# Nanobody interface with a Sphingopyxis Xre/MbcA/ParS-like antitoxin

A threonine near the start of a target helix meets the nanobody in two ways, packing against hydrophobic side chains and hydrogen bonding through both its side chain and backbone. It belongs to an antitoxin Xre/MbcA/ParS-like toxin-binding domain-containing protein from Sphingopyxis.

Target sequence: MPAARARTNPFRRRRPFAPLPPQEAKRQGAISALAFQLLGGRDPALTFLNGESAELRGRPIAIATLSDTGYALVEREIRSRAAETGERHVR

Starting nanobody (VHH): QLQLVESGGGLVQAGGSLRLSCTASGSTYASGWFRQGPGKEREFVAYIFVSNGRTYYADSVKGRFTISRDNAKNTLYLQMNSLKSEDTAVYYCAAIPPDGGYRDVWGKGTRVTVSS

All structures and binding changes here are computed, and none is measured in the lab. Numbering runs sequentially along each chain, without an antibody scheme. Each variant is built from, and compared with, the best design so far, called the template.

## Around target L66 and T69

Y to H at position 102 leaves predicted binding essentially unchanged. Binder Y102 lies against target R57, I63 and L66, with hydrogen bonds to the R57 backbone and to S67. Histidine keeps only the L66 contact, which suggests that the rest is dispensable in this setting. The template keeps Y102.

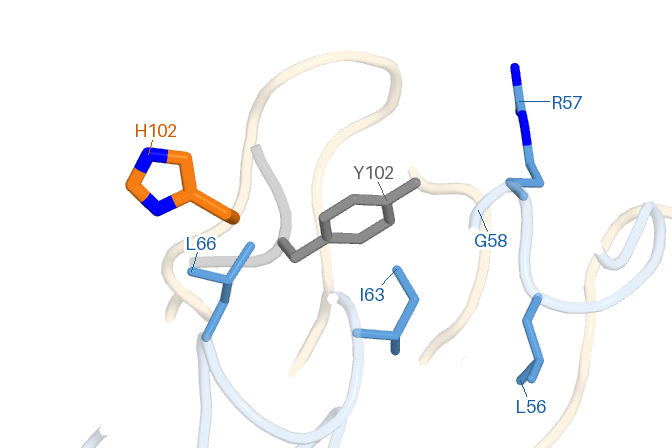
Y to H at position 102 near target L56, R57, I63 and L66, with the old side chain gray, the new one orange and target residues blue. In every panel, a dashed line is a polar contact in that particular model; only those that persist from model to model count as bonds in the text.

D to S at position 104 is disfavored by the calculation. Binder D104 rests against target S67 and T69 and hydrogen bonds to the T69 side chain and the backbone of D68 and T69. A carboxylate suits the exposed amides at the start of a helix, and the shorter, neutral serine probably cannot replace it. The variant has no reliable pose to confirm this, and D104 stays.

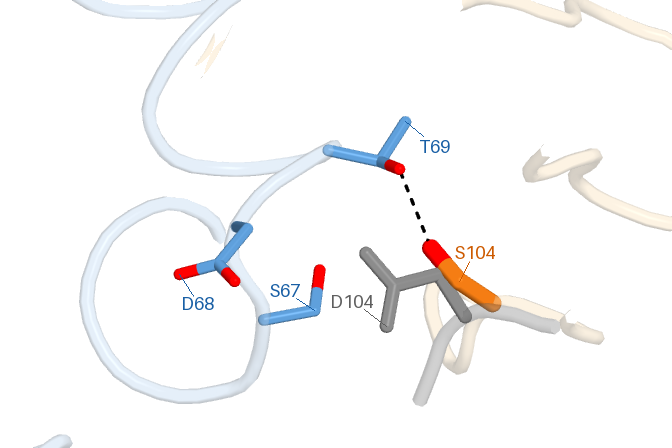
D to S at position 104, with target S67, D68 and T69.

## The target's E55 and L56 loop

With F to N at position 49, predicted binding is about the same. The binder's phenylalanine covers target E55, L56 and L73, whereas asparagine only grazes L73, and several neighboring contacts shift. Despite its broad footprint, the ring seems to bring little net benefit. The edit is not carried forward.

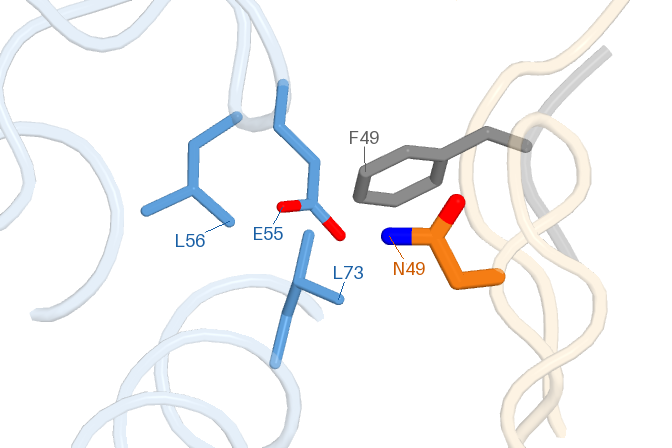
F to N at position 49, with target E55, L56 and L73.

R to K at position 54 ranks level with the template, which is retained. Binder R54 forms a salt bridge with target E55, which lysine hardly reaches, while binder F34 and W106 pick up contact with target D68.

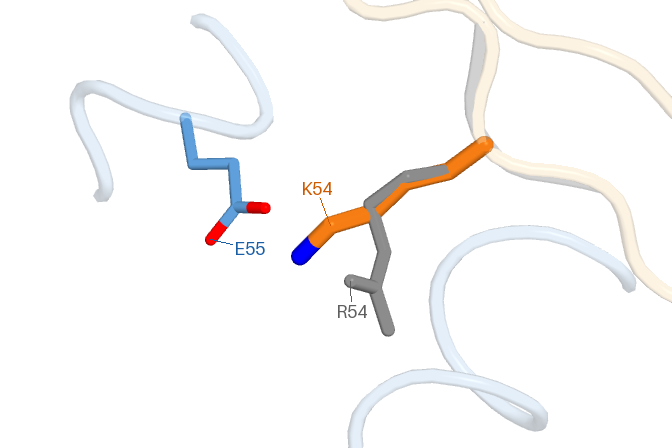
R to K at position 54 beside target E55, with the old binder overlaid on the new pose.

R to P at position 54 is also computed to be neutral. Proline has no charge and makes no lasting target contact, so the salt bridge to E55 appears to contribute little. The starting design remains the template.

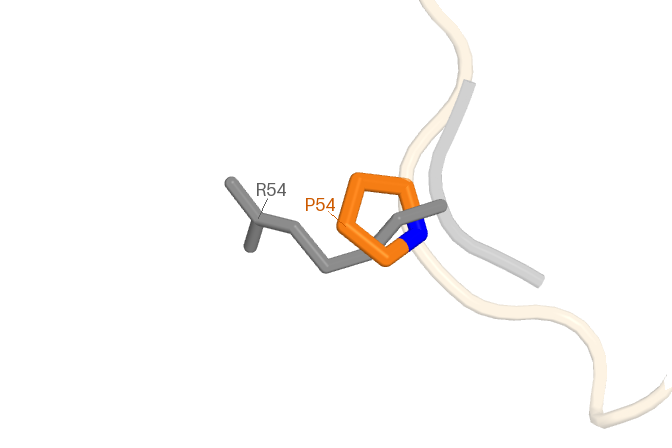
R to P at position 54, with the old binder overlaid on the new pose and no target residue near enough to draw.

## The helix face around target L73

The next variant combines F to I at position 49 with S to N at position 51, and it outperforms the template in silico. Binder I49 keeps the packing on target L73 and gives up E55 and L56. N51 brushes target R57, where serine had no steady contact. Nearby, binder Y47 shifts from target T69 to A72. This comparison cannot divide the credit between the edits, and both enter the template.

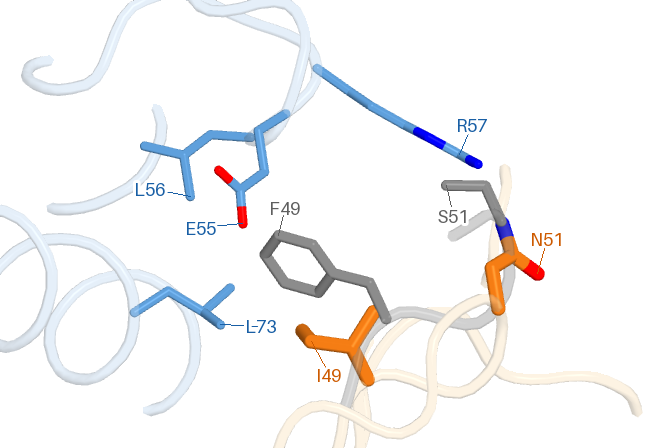
F to I at position 49 and S to N at position 51, with target E55, L56, R57 and L73.

Y to I at position 47 is strongly favored by the calculation. Tyrosine touches target A72 and L73, and isoleucine only L73, but the surrounding binder aromatics gain contacts: F34 moves from target D68 to A72, F44 reaches R76 and Y56 reaches L73. A smaller hydrophobic residue plausibly lets this whole face settle against the helix. I47 is carried forward.

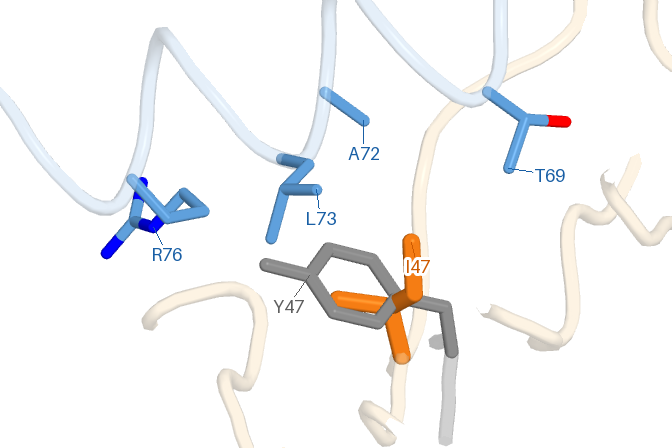
Y to I at position 47, with target T69, A72, L73 and R76.

## The helix start at target S67 to T69

A to Y at position 95 ranks far lower. Either binder residue makes only marginal contact with target T69. With tyrosine, binder Y102 loses target A62 and I63, and binder D104 comes close to the like charge of target D68, although binder N52 gains a hydrogen bond to E55. The large ring may disturb the binder loop that follows it. The template keeps A95.

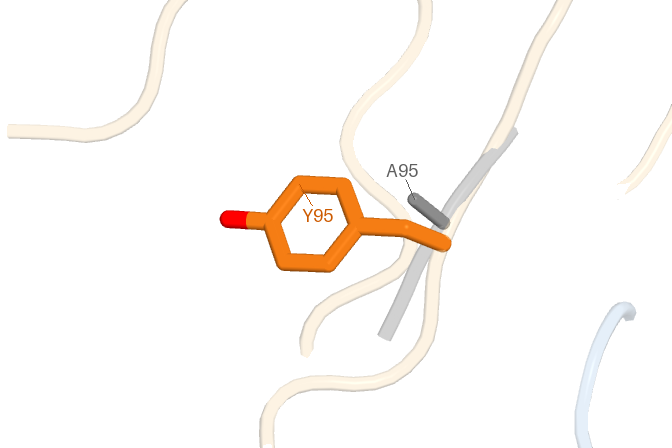
A to Y at position 95, with no target residue near enough to draw.

D to K at position 104 greatly reduces predicted binding and is dropped. The variant cannot be placed reliably on the target. Lysine is long and positively charged, and presumably cannot accept the hydrogen bonds that aspartate receives from target D68 and T69.

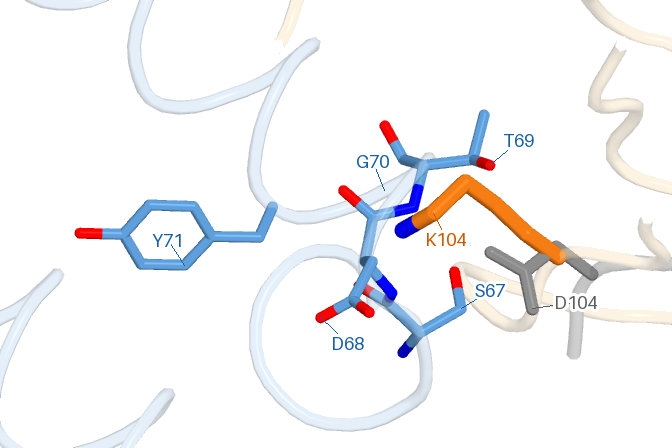
D to K at position 104, overlaid on the earlier design's pose, with target S67 through Y71.

D to L at position 104 is computed to be highly unfavorable, again without a dependable pose. Leucine resembles aspartate in shape but its side chain cannot hydrogen bond, so filling the space beside target T69 is apparently not enough. D104 stays.

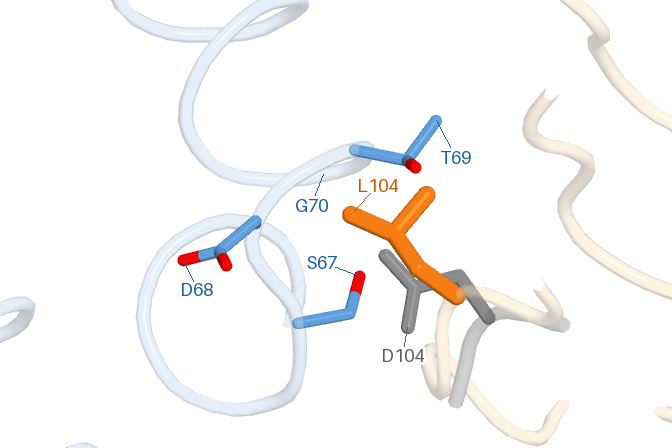
D to L at position 104, overlaid on the earlier design's pose, with target S67 through G70.

Together, A to N at position 95 and R to W at position 103 underperform by a wide margin in silico. In the template, binder A95 just reaches target T69 and binder R103 forms a salt bridge with target E24. The variant's placement is uncertain, so the loss could come from removing that charge, from a larger polar residue at 95, or from both. Neither edit is kept.

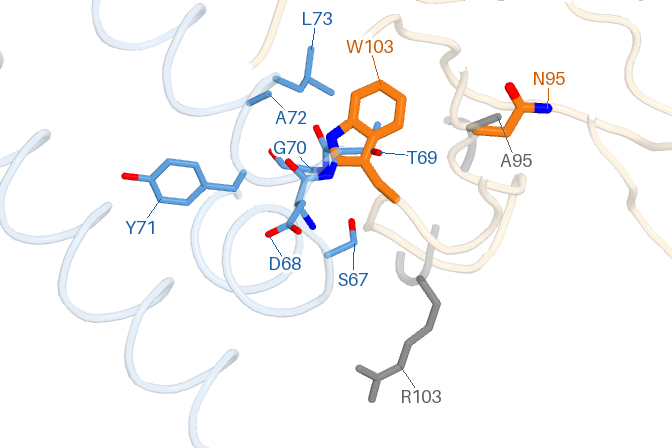
A to N at position 95 and R to W at position 103, overlaid on the earlier design's pose, with target S67 through L73.

N to S at position 52 with D to Q at position 104 is strongly disfavored by the calculation. Serine loses a faint contact with target E55. Glutamine preserves the hydrogen bonds to target D68 and T69, but its packing moves from T69 to D68, and binder R42 loses its salt bridge with D68. Aspartate's length and charge may therefore matter beyond its hydrogen bonds, though the edit at 52 could also contribute. The template is unchanged.

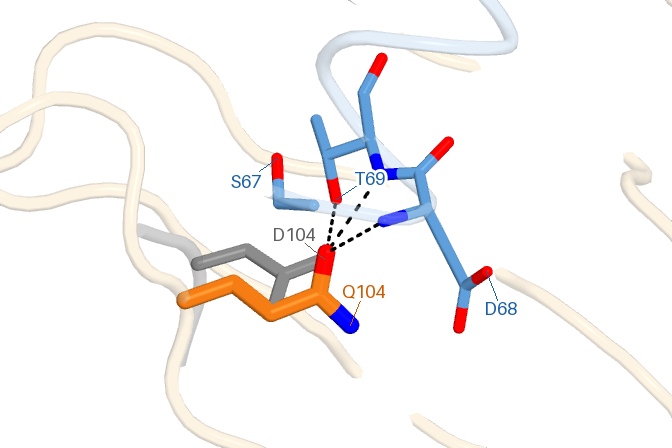
D to Q at position 104, with target S67, D68 and T69.

## The rim at target L66

G to S at position 101 improves predicted binding. Both binder residues only skim target L66, so the contacts do not explain the gain. Serine might limit the flexibility of the loop. S101 joins the template.

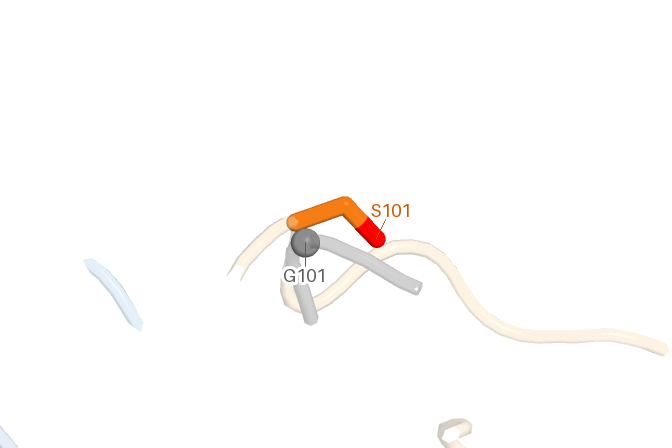
G to S at position 101, with no target residue near enough to draw.

## Target L56, L73 and the flanking charges

I to L at position 49 makes no clear difference to predicted binding. In this template, binder I49 touches both target L56 and L73. Leucine keeps L73 alone, while binder N51 settles onto target R57. Either aliphatic shape seems acceptable, and I49 stays.

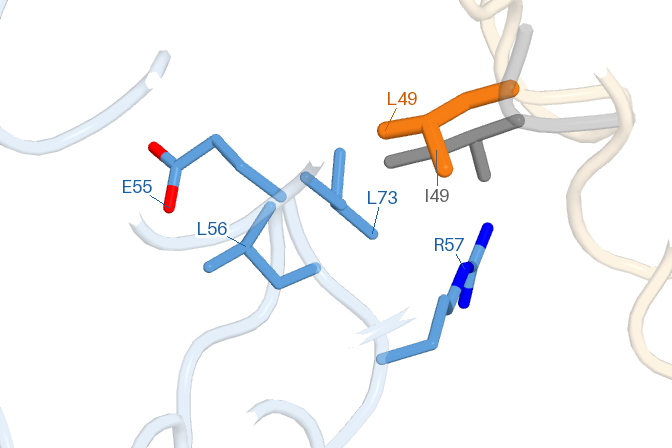
I to L at position 49, with target E55, L56, R57 and L73.

I to F at position 49, a return to the starting residue, ranks far lower. The ring adds target E55 to the L56 and L73 contacts, but binder Y29 loses L73 and binder F34 slides from target A72 to D68. In this background, isoleucine is clearly preferred and is retained. The ring probably hinders its neighbors' fit, and the earlier asparagine may have gained nothing because it shed the L73 packing along with the bulk.

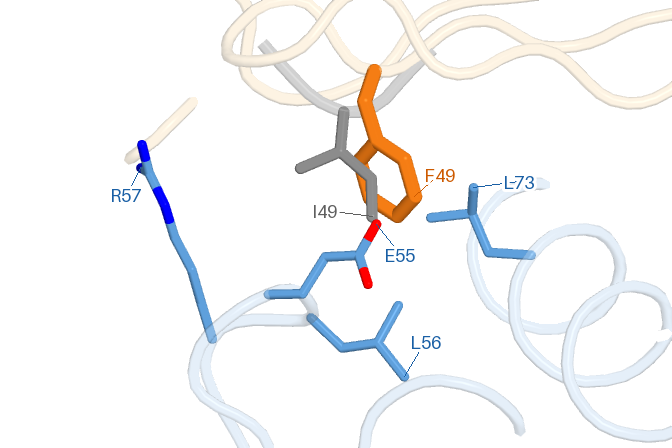
I to F at position 49, with target E55, L56, R57 and L73.

R to Y at position 54 paired with R to K at position 103 is computed to be unfavorable. Binder R54 now lies against target E55 and forms a salt bridge with E77, and tyrosine keeps only the E55 contact. K103 maintains the salt bridge to target E24. The lost E77 pairing is a possible cause, but position 54 tolerated edits earlier and neither change is tested alone. Both arginines stay.

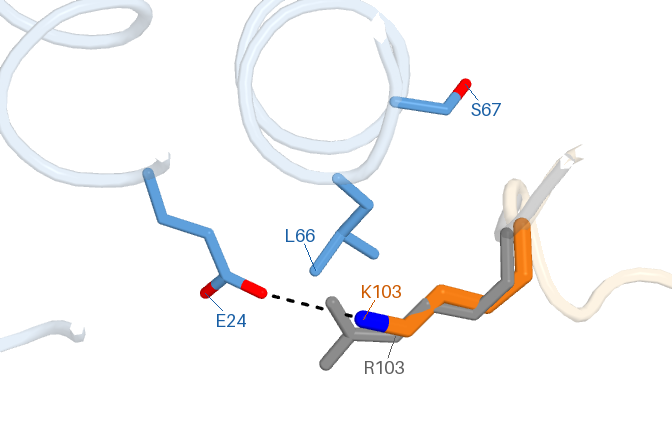
R to K at position 103, with target E24, L66 and S67.

With I to F at position 49 and I to N at position 96, predicted binding is greatly reduced. F49 spreads beyond target L56 and L73 to E55 and R76, and binder F34 again leaves A72 for D68. N96 retains little of isoleucine's packing on target T69. Since F49 alone causes a large predicted loss, the cost of N96 is unknown. Neither edit is adopted.

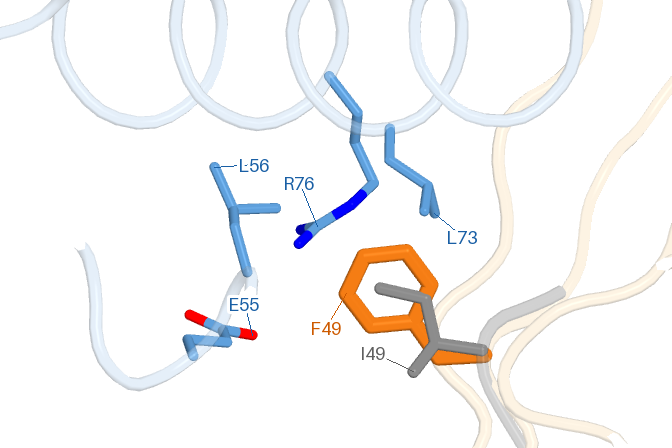
I to F at position 49 near target E55, L56, L73 and R76, with the old binder overlaid on the new pose.

## The whole interface

The best design carries Y to I at position 47, F to I at position 49, S to N at position 51 and G to S at position 101. It ranks far higher than the starting nanobody, and its interface is predicted with confidence.

Final sequence: QLQLVESGGGLVQAGGSLRLSCTASGSTYASGWFRQGPGKEREFVAIIIVNNGRTYYADSVKGRFTISRDNAKNTLYLQMNSLKSEDTAVYYCAAIPPDGSYRDVWGKGTRVTVSS

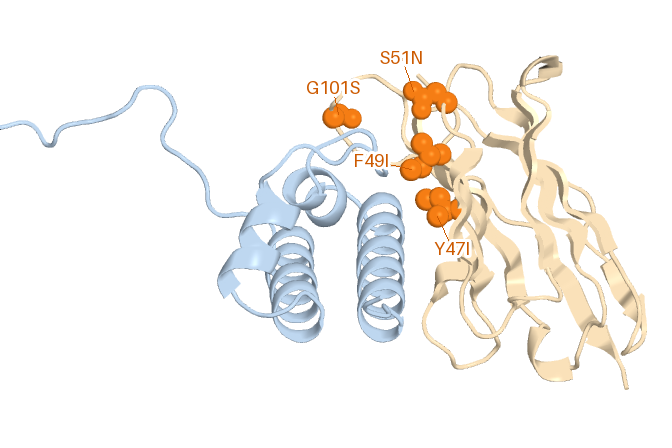
The final complex, with the target pale blue, the binder pale orange and side chains that differ from the start as orange spheres.

The predictions favor an aspartate at binder position 104, hydrogen bonded to the helix start at target D68 and T69. They also favor aliphatic side chains against target L73: isoleucine at 47, and isoleucine or leucine at 49. These appear to leave room for binder Y29, F34, F44 and Y56 to pack along the helix. Serine is preferred to glycine at 101.

Around this core, binder I96 rests on target T69, and binder R42, R54, D59 and R103 pair with target D68, E77, R76 and E24, respectively. The individual worth of these contacts is not established. Positions 54 and 102 tolerate some change, at least in the starting design.

The calculations argue against replacing D104, placing a bulky residue at 95, or using aromatic rings at 47 and 49, even though those rings touch more of the target themselves.